Reshaping a nanobody against a helix-turn-helix protein

A phenylalanine on one helix offered the only aromatic ring at this site, among a leucine, isoleucines and several charged and polar side chains. The target was a DNA-binding helix-turn-helix protein from Pachyviridae, possibly a single domain of it, and the binder was a nanobody.

Target sequence: MAQTYIDHTETEQEIIMQFADYVSERMQNLGITQGFISRETGISQGDISKIIRGLKRPSIVTASRILKAINSEINFNAKR

Starting nanobody: EVQLVESGGGLVQAGGSLRLSCVASGINFRTALLAWYRQPPGNERDWVATIGYRATIYADSVKGRFTVSRDNAKNTLYLQMNSLEPEDTATYYCWDDSHEIWGQGTLVTVSS

The predicted pose of the binder on its target:
């Protein structure tokens, strides 16, 4: 039996950190700051800071808006 | 065909000004994430500025002296360079993030 509650929580944090790491890497490559993303999206800089540090879970819509500001998008792929 | 063409470079005295242009073709210019980079002689390319749909960000070394703008009607990205210093001597390139391409570059030489 899987530890569904614990695994779910760890899986959520892993996804949040994967997103945060991707955004941070794109920011570094383009010289983009959290302030730039805030101005592009209208999301507060405090919220962007928390999301990028893995302290706040963005909604899928919020994540999409952040990604658009760094010229990126969400893609969905079926497994096998 | 996607193409970026920089122009406006030249020789200028320290303290002077130049305006660089980058004419883009084959891209969705209005929504493009564009950047300026520069390569000093014998050195690697350094990031200068990035312009998005609403926001612009500059490297600390050029803040207050350089301004990026775009003219969507002419598909042209500009770099206004004021208070030029000899350390600004470089070949300047524009960059289109979506297609990951550079222009050919335009040389700026700042004499003391």
């Amino acid at each position: 039996m899987a530890q569904t509650y614990i695994d779910h929580t760890e899986t959520e944090q892993e996804i949040i950190m994967q997103f945060a790491d991707y955004v941070s890497e794109r920011m570094q490559n383009l010289g983009i700051t959290q302030g730039f993303i805030s101005r592009e999206t209208g999301i507060s800089q405090g919220d962007i800071s928390k999301i990028i540090r893995g302290l706040k879970r963005p909604s899928i819509v919020t994540a999409s808006r952040i990604l658009k500001a760094i010229n990126s998008e969400i893609n969905f792929n079926a497994k096998r | 065909e996607v193409q970026l063409v920089e122009s406006g470079g030249g020789l200028v005295q320290a303290g002077g000004s130049l305006r660089l242009s980058c004419v883009a073709s084959g891209i969705n210019f209005r929504t493009a994430l564009l950047a300026w980079y520069r390569q000093p002689p014998g050195n690697e390319r350094d990031w200068v500025a990035t312009i998005g749909y609403r926001a612009t960000i500059y490297a600390d070394s050029v803040k207050g002296r350089f301004t990026v703008s775009r003219d969507n009607a002419k598909n042209t990205l500009y770099l206004q360079m004021n208070s030029l210093e000899p350390e600004d001597t470089a070949t300047y390139y524009c960059w289109d993030d979506s297609h990951e391409i550079w222009g050919q570059g335009t040389l700026v030489t700042v004499s003391s």

All structures, and all judgments of whether binding rose, fell or held, were computed rather than measured. Numbering ran sequentially along each chain, without an antibody scheme.

At the start, the binder's CDR2 loop lay against target Thr33, Phe36 and Glu40, CDR1 met target Ile70 and Asn71, and CDR3 reached target Arg26, Leu30 and Asn71. The binder's framework residues Tyr37 and Trp47 hydrogen-bonded to the target backbone.

In the first step, predicted affinity for the Tyr53Arg variant went up. This CDR2 position kept its backbone hydrogen bond to target Glu40, while the arginine settled against target Lys68. That brought like charges together, so the contacts did not readily explain the gain. The variant became the running best.

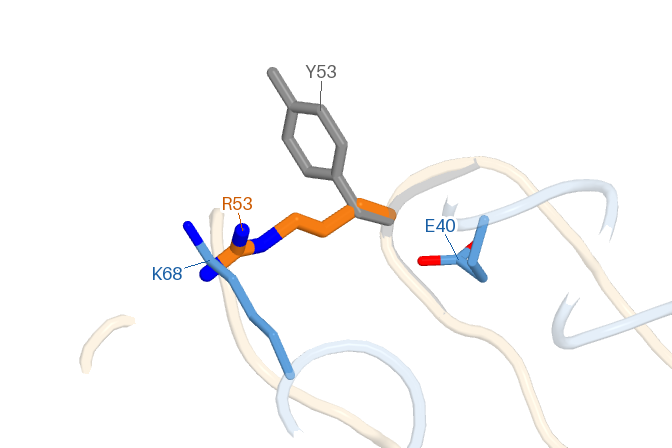
Tyr53Arg, with the old side chain in gray, the new one in orange, and target Glu40 and Lys68 in blue. The close-ups each come from a single predicted structure, whose polar contacts are dashed; the text follows the consensus of the predictions, so the two can differ.

The binder carrying Arg53Glu + Thr56Val + Trp95Leu + Asp97Tyr was predicted to underperform the running best by far. It could not be placed reliably on the target. In CDR3, Asp97 had formed a salt bridge with target Arg26, which tyrosine could not supply, though any of the replacements may have contributed.

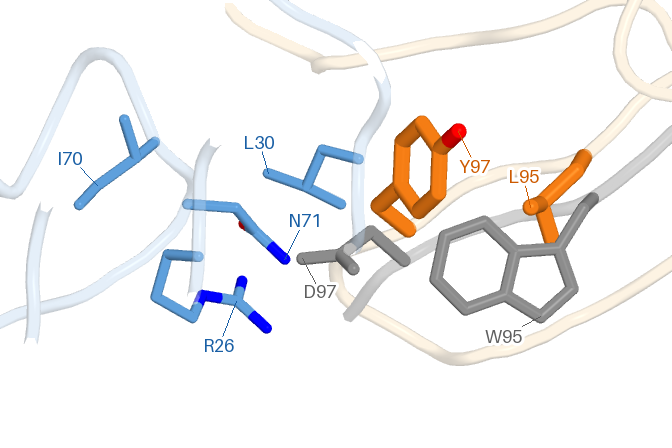
Asp97Tyr and Trp95Leu with target Arg26, Leu30, Ile70 and Asn71.

For Thr56Gln, the computed verdict was a roughly equivalent binder. The CDR2 threonine had only grazed target Phe36, and the glutamine bonded to target Arg39 through its own backbone, suggesting that neither side chain did much. Thr56 stayed.

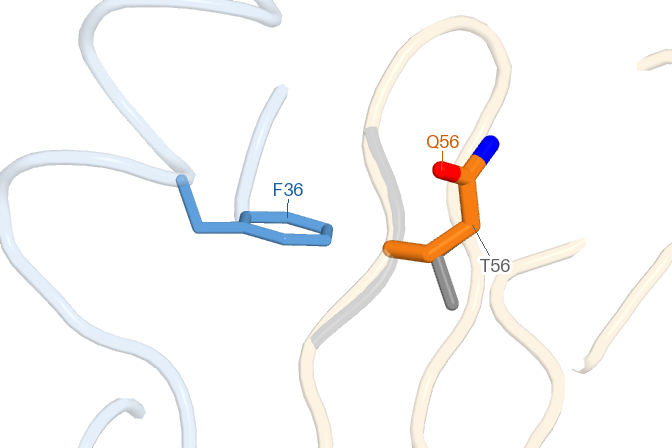
Thr56Gln beside target Phe36.

As far as modelled binding went, Ser98Arg was detrimental. The CDR3 serine had hydrogen-bonded to target Asn71, which the arginine scarcely touched. Binder Leu33 and Thr50 gained packing against target Phe36, apparently too little to repay the lost bond, and Ser98 was kept.

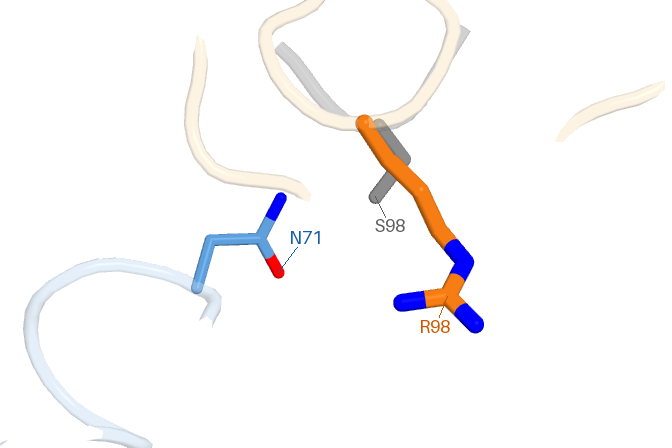
Ser98Arg beside target Asn71.

The predicted effect of Leu33Ile + Arg54Ile + Ile57Ser was much stronger binding. In CDR1, Ile33 kept the leucine's contacts with target Leu30, Ile70 and Asn71. In CDR2, Ile54 packed against target Arg39 instead of Glu40, and binder Arg53 took over the hydrogen bond that Arg54 had made to the Glu40 backbone. Ser57 traded packing against target Thr33 and Phe36 for a hydrogen bond to the backbone of target Gly31. That bond, or removing a positive charge near Arg39, may have helped, but no replacement was isolated. All three were carried forward.

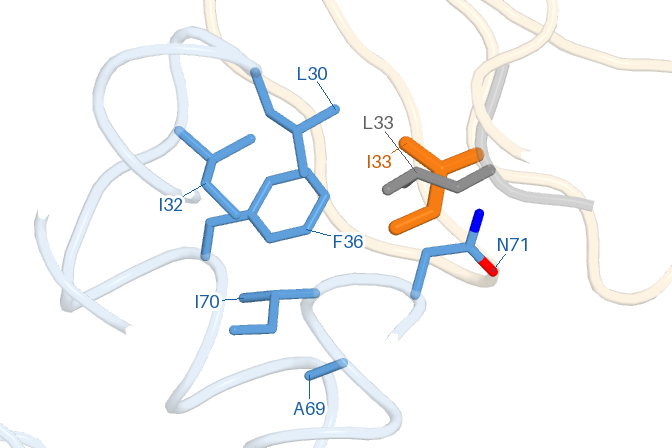
Leu33Ile among target Leu30, Phe36, Ile70 and Asn71.

In the Ala55Asp + Thr56Ile + Ser57Trp variant, predicted recognition of the target was far poorer. No dependable complex emerged. Binder Ala55 had nestled against target Phe36 and Glu40, plausibly a poor place for a negative charge, and tryptophan removed the small hydroxyl that had reached target Gly31.

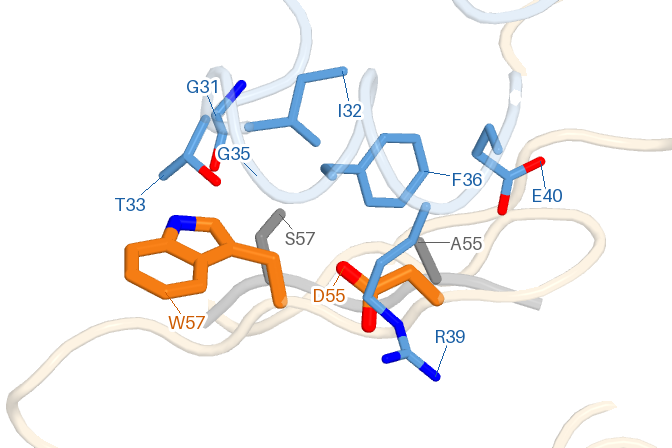
Ala55Asp and Ser57Trp with target Gly31, Phe36, Arg39 and Glu40.

Predicted affinity for the Ala55Ile variant fell steeply. Its position on the target was uncertain. Isoleucine added no charge, so the likely trouble was bulk: alanine's methyl group had fitted against target Phe36 while letting the binder backbone bond to target Glu40.

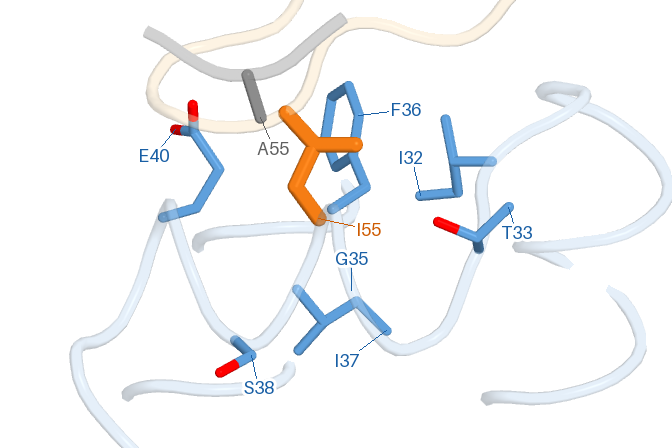
Ala55Ile laid onto the earlier design's pose, with target Ile32, Phe36 and Glu40.

Carrying Ala55Val, the binder was expected to fall far short of the running best. Again, no trustworthy arrangement replaced the alanine's contacts. Even this smaller branched side chain seemed too much for the space beside target Phe36 and Glu40.

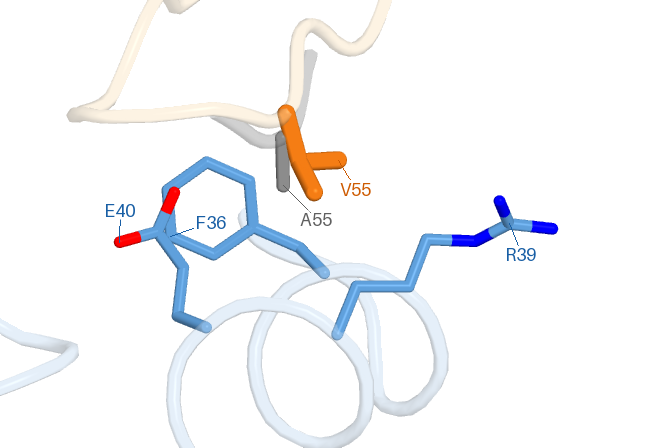
Ala55Val with target Phe36, Arg39 and Glu40.

The computed verdict on Trp95Met was a severely impaired binder. The CDR3 tryptophan had rested against target Leu30, whereas methionine made no lasting contact, and binder Thr50 lost its packing against target Phe36. The rigid ring may have supported the surrounding binding surface in a way a flexible chain could not.

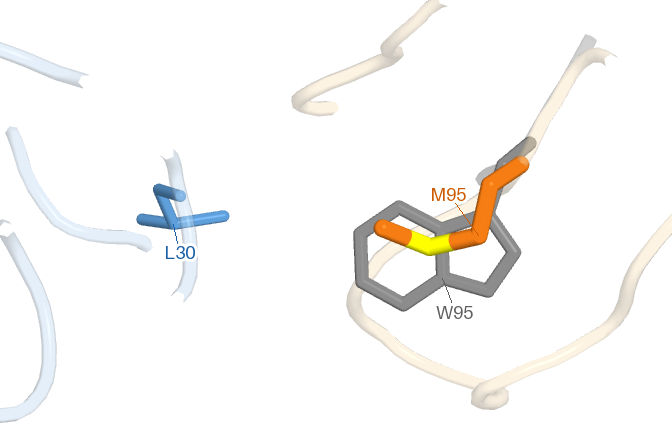
Trp95Met beside target Leu30.

For predicted binding, Ile33Phe + Ile51Val + Ala55Gly was highly detrimental. Phe33 added contacts with target Ile32 and Phe36, but binder Thr50 lost those same partners. Val51, in CDR2, gave up a faint touch on Phe36, and Gly55 kept its backbone bond to target Glu40 without the alanine's packing. Binder Arg53 gained a salt bridge to Glu40, to no net benefit. Crowding by the ring or a looser CDR2 could have been responsible.

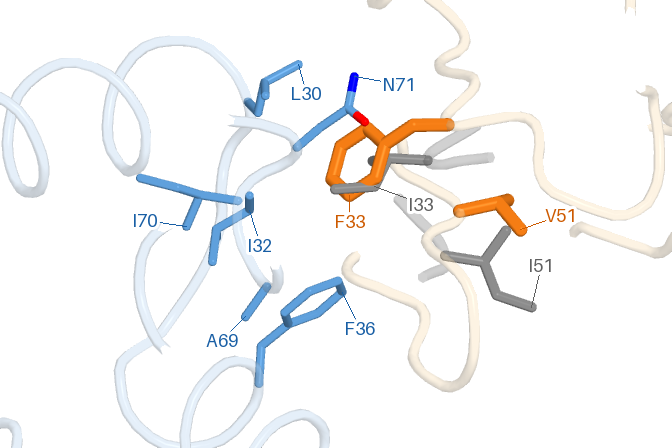
Ile33Phe and Ile51Val with target Leu30, Ile32, Phe36 and Ile70.

The expected effect of Thr50Leu + Ile54Val + Thr56Arg + Ser98Phe was much weaker binding. The model settled on no convincing complex. Binder Thr50 had hydrogen-bonded to the backbone of target Leu30, and Ser98 to target Asn71. Exchanging those hydroxyls for larger nonpolar groups was one plausible cause.

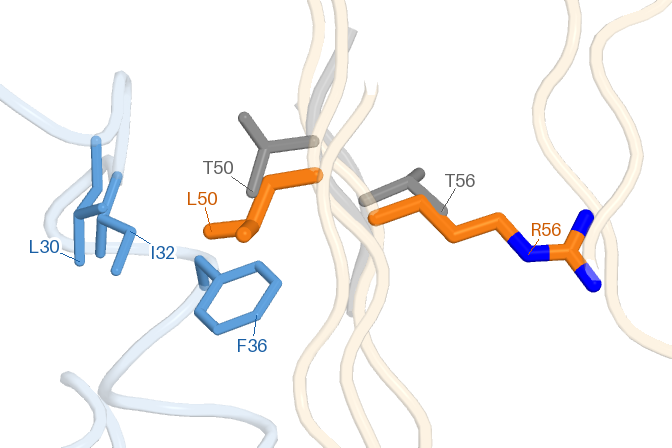
Thr50Leu and Thr56Arg with target Leu30, Ile32 and Phe36.

With Asp97Ser, modelled recognition of the target was far poorer. Serine preserved the hydrogen bond to target Asn71 but lost the salt bridge to target Arg26, and neither it nor binder Ile33 now packed against target Leu30. Made alone, this replacement suggested that the position needed a carboxylate and that polarity was insufficient.

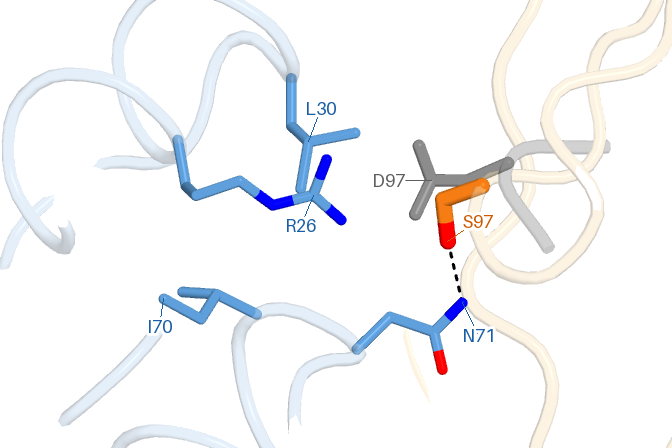
Asp97Ser with target Arg26, Leu30, Ile70 and Asn71.

Predicted affinity for Ile54Leu + Asp97Glu + Ser98Phe dropped sharply. The new contacts could not be read with confidence. Glutamate kept the charge that had paired with target Arg26, but its extra length may have spoiled the geometry. Losing the serine's bond to target Asn71, or altering the fit against target Arg39, could equally have mattered.

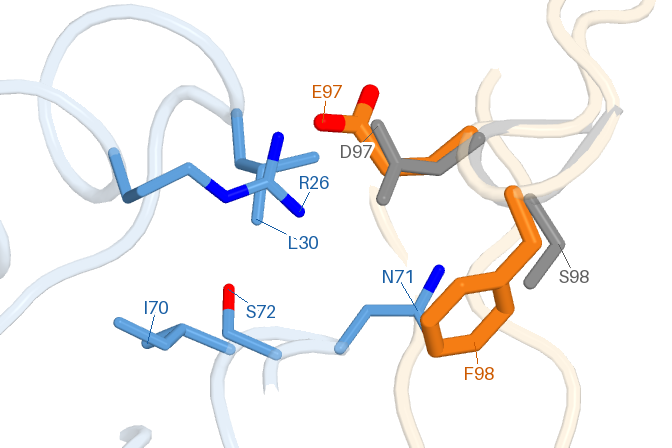
Asp97Glu and Ser98Phe laid onto the earlier design's pose, with target Arg26, Leu30 and Asn71.

The binder bearing Gly52Ser + Arg53Gly + Ile54Lys + Asp97Leu trailed the running best badly in predicted binding. It found no reliable placement. Leucine could not pair with target Arg26, glycine removed the side chain that had reached the backbone of target Glu40, and lysine put a positive charge where isoleucine had met target Arg39. Their separate costs remained unknown.

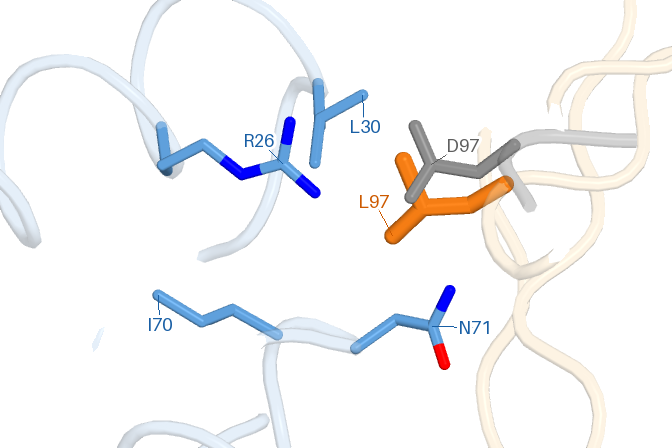
Asp97Leu with target Arg26, Leu30, Ile70 and Asn71.

For Ala32Ser + Thr56Asp + His99Arg + Glu100Arg, the computed verdict was an improved binder. The old residues had made little or no target contact. Now Ser32 in CDR1 brushed target Asn71, and Asp56 made the backbone bond to target Arg39 that glutamine had made without benefit. In CDR3, Arg99 had no steady partner and Arg100 lay near the like-charged target Arg26. Packing against target Leu30 passed from binder Trp95 to Trp47, while binder Ile54 gained packing against target Glu40 and Thr50 lost it against target Ile32. An acid near Arg39 may have helped, but the contacts gave no clear explanation. This became the running best.

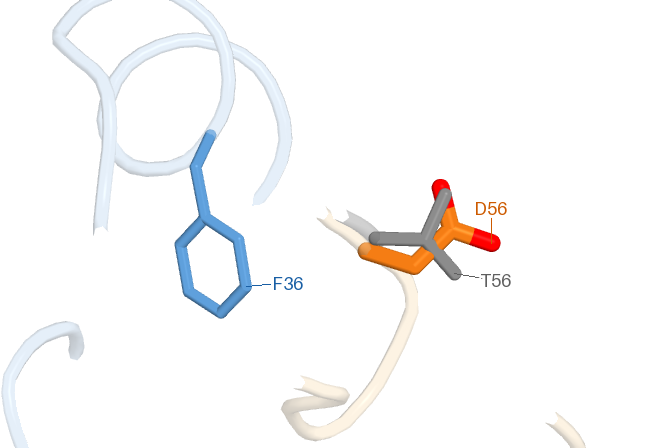
Thr56Asp beside target Phe36.

In terms of modelled binding, Ile33Met + Gly52Lys + Asp97Asn was very harmful. No credible bound arrangement was found. Asparagine lacked the charge to pair with target Arg26, lysine may have crowded the spot where glycine had skirted target Phe36 and Glu40, and methionine may have fitted less well against target Leu30 and Ile70.

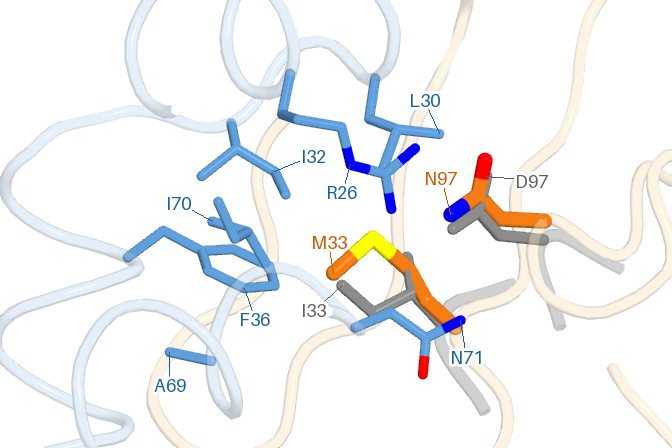
Ile33Met and Asp97Asn laid onto the earlier design's pose, with target Arg26, Leu30, Ile70 and Asn71.

The best design overall carried Ala32Ser + Leu33Ile + Tyr53Arg + Arg54Ile + Thr56Asp + Ile57Ser + His99Arg + Glu100Arg. It was predicted to bind far better than the starting nanobody, with a confidently modelled interface.

Final nanobody: EVQLVESGGGLVQAGGSLRLSCVASGINFRTSILAWYRQPPGNERDWVATIGRIADSYADSVKGRFTVSRDNAKNTLYLQMNSLEPEDTATYYCWDDSRRIWGQGTLVTVSS

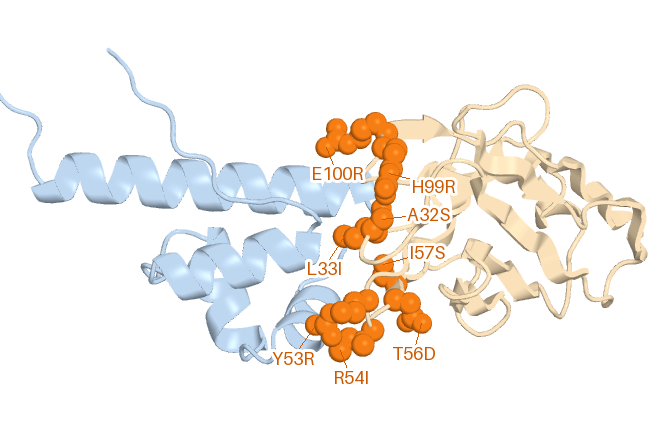
The whole final complex, with the target in pale blue, the binder in pale orange and the side chains that differ from the start as orange spheres.

The predictions favored a binder whose CDR2 backbone, from positions 53 to 56, hydrogen-bonded to target Arg39 and Glu40, with a small alanine at 55 against target Phe36. Arginine was preferred to tyrosine at 53. In CDR3, they favored aspartate at 97 for target Arg26, serine at 98 for target Asn71, and tryptophan over methionine at 95. Binder Tyr37, Trp47, Thr50 and Ser57 supplied hydrogen bonds to the target backbone from Asn29 to Gly31, while isoleucines at 33 and 54 supplied packing. Those isoleucines, Ser57 and Asp56 were supported only as members of groups.

The clearest things to avoid were branched bulk at binder position 55, loss of the carboxylate at 97, loss of the ring at 95 and a long basic side chain at 98.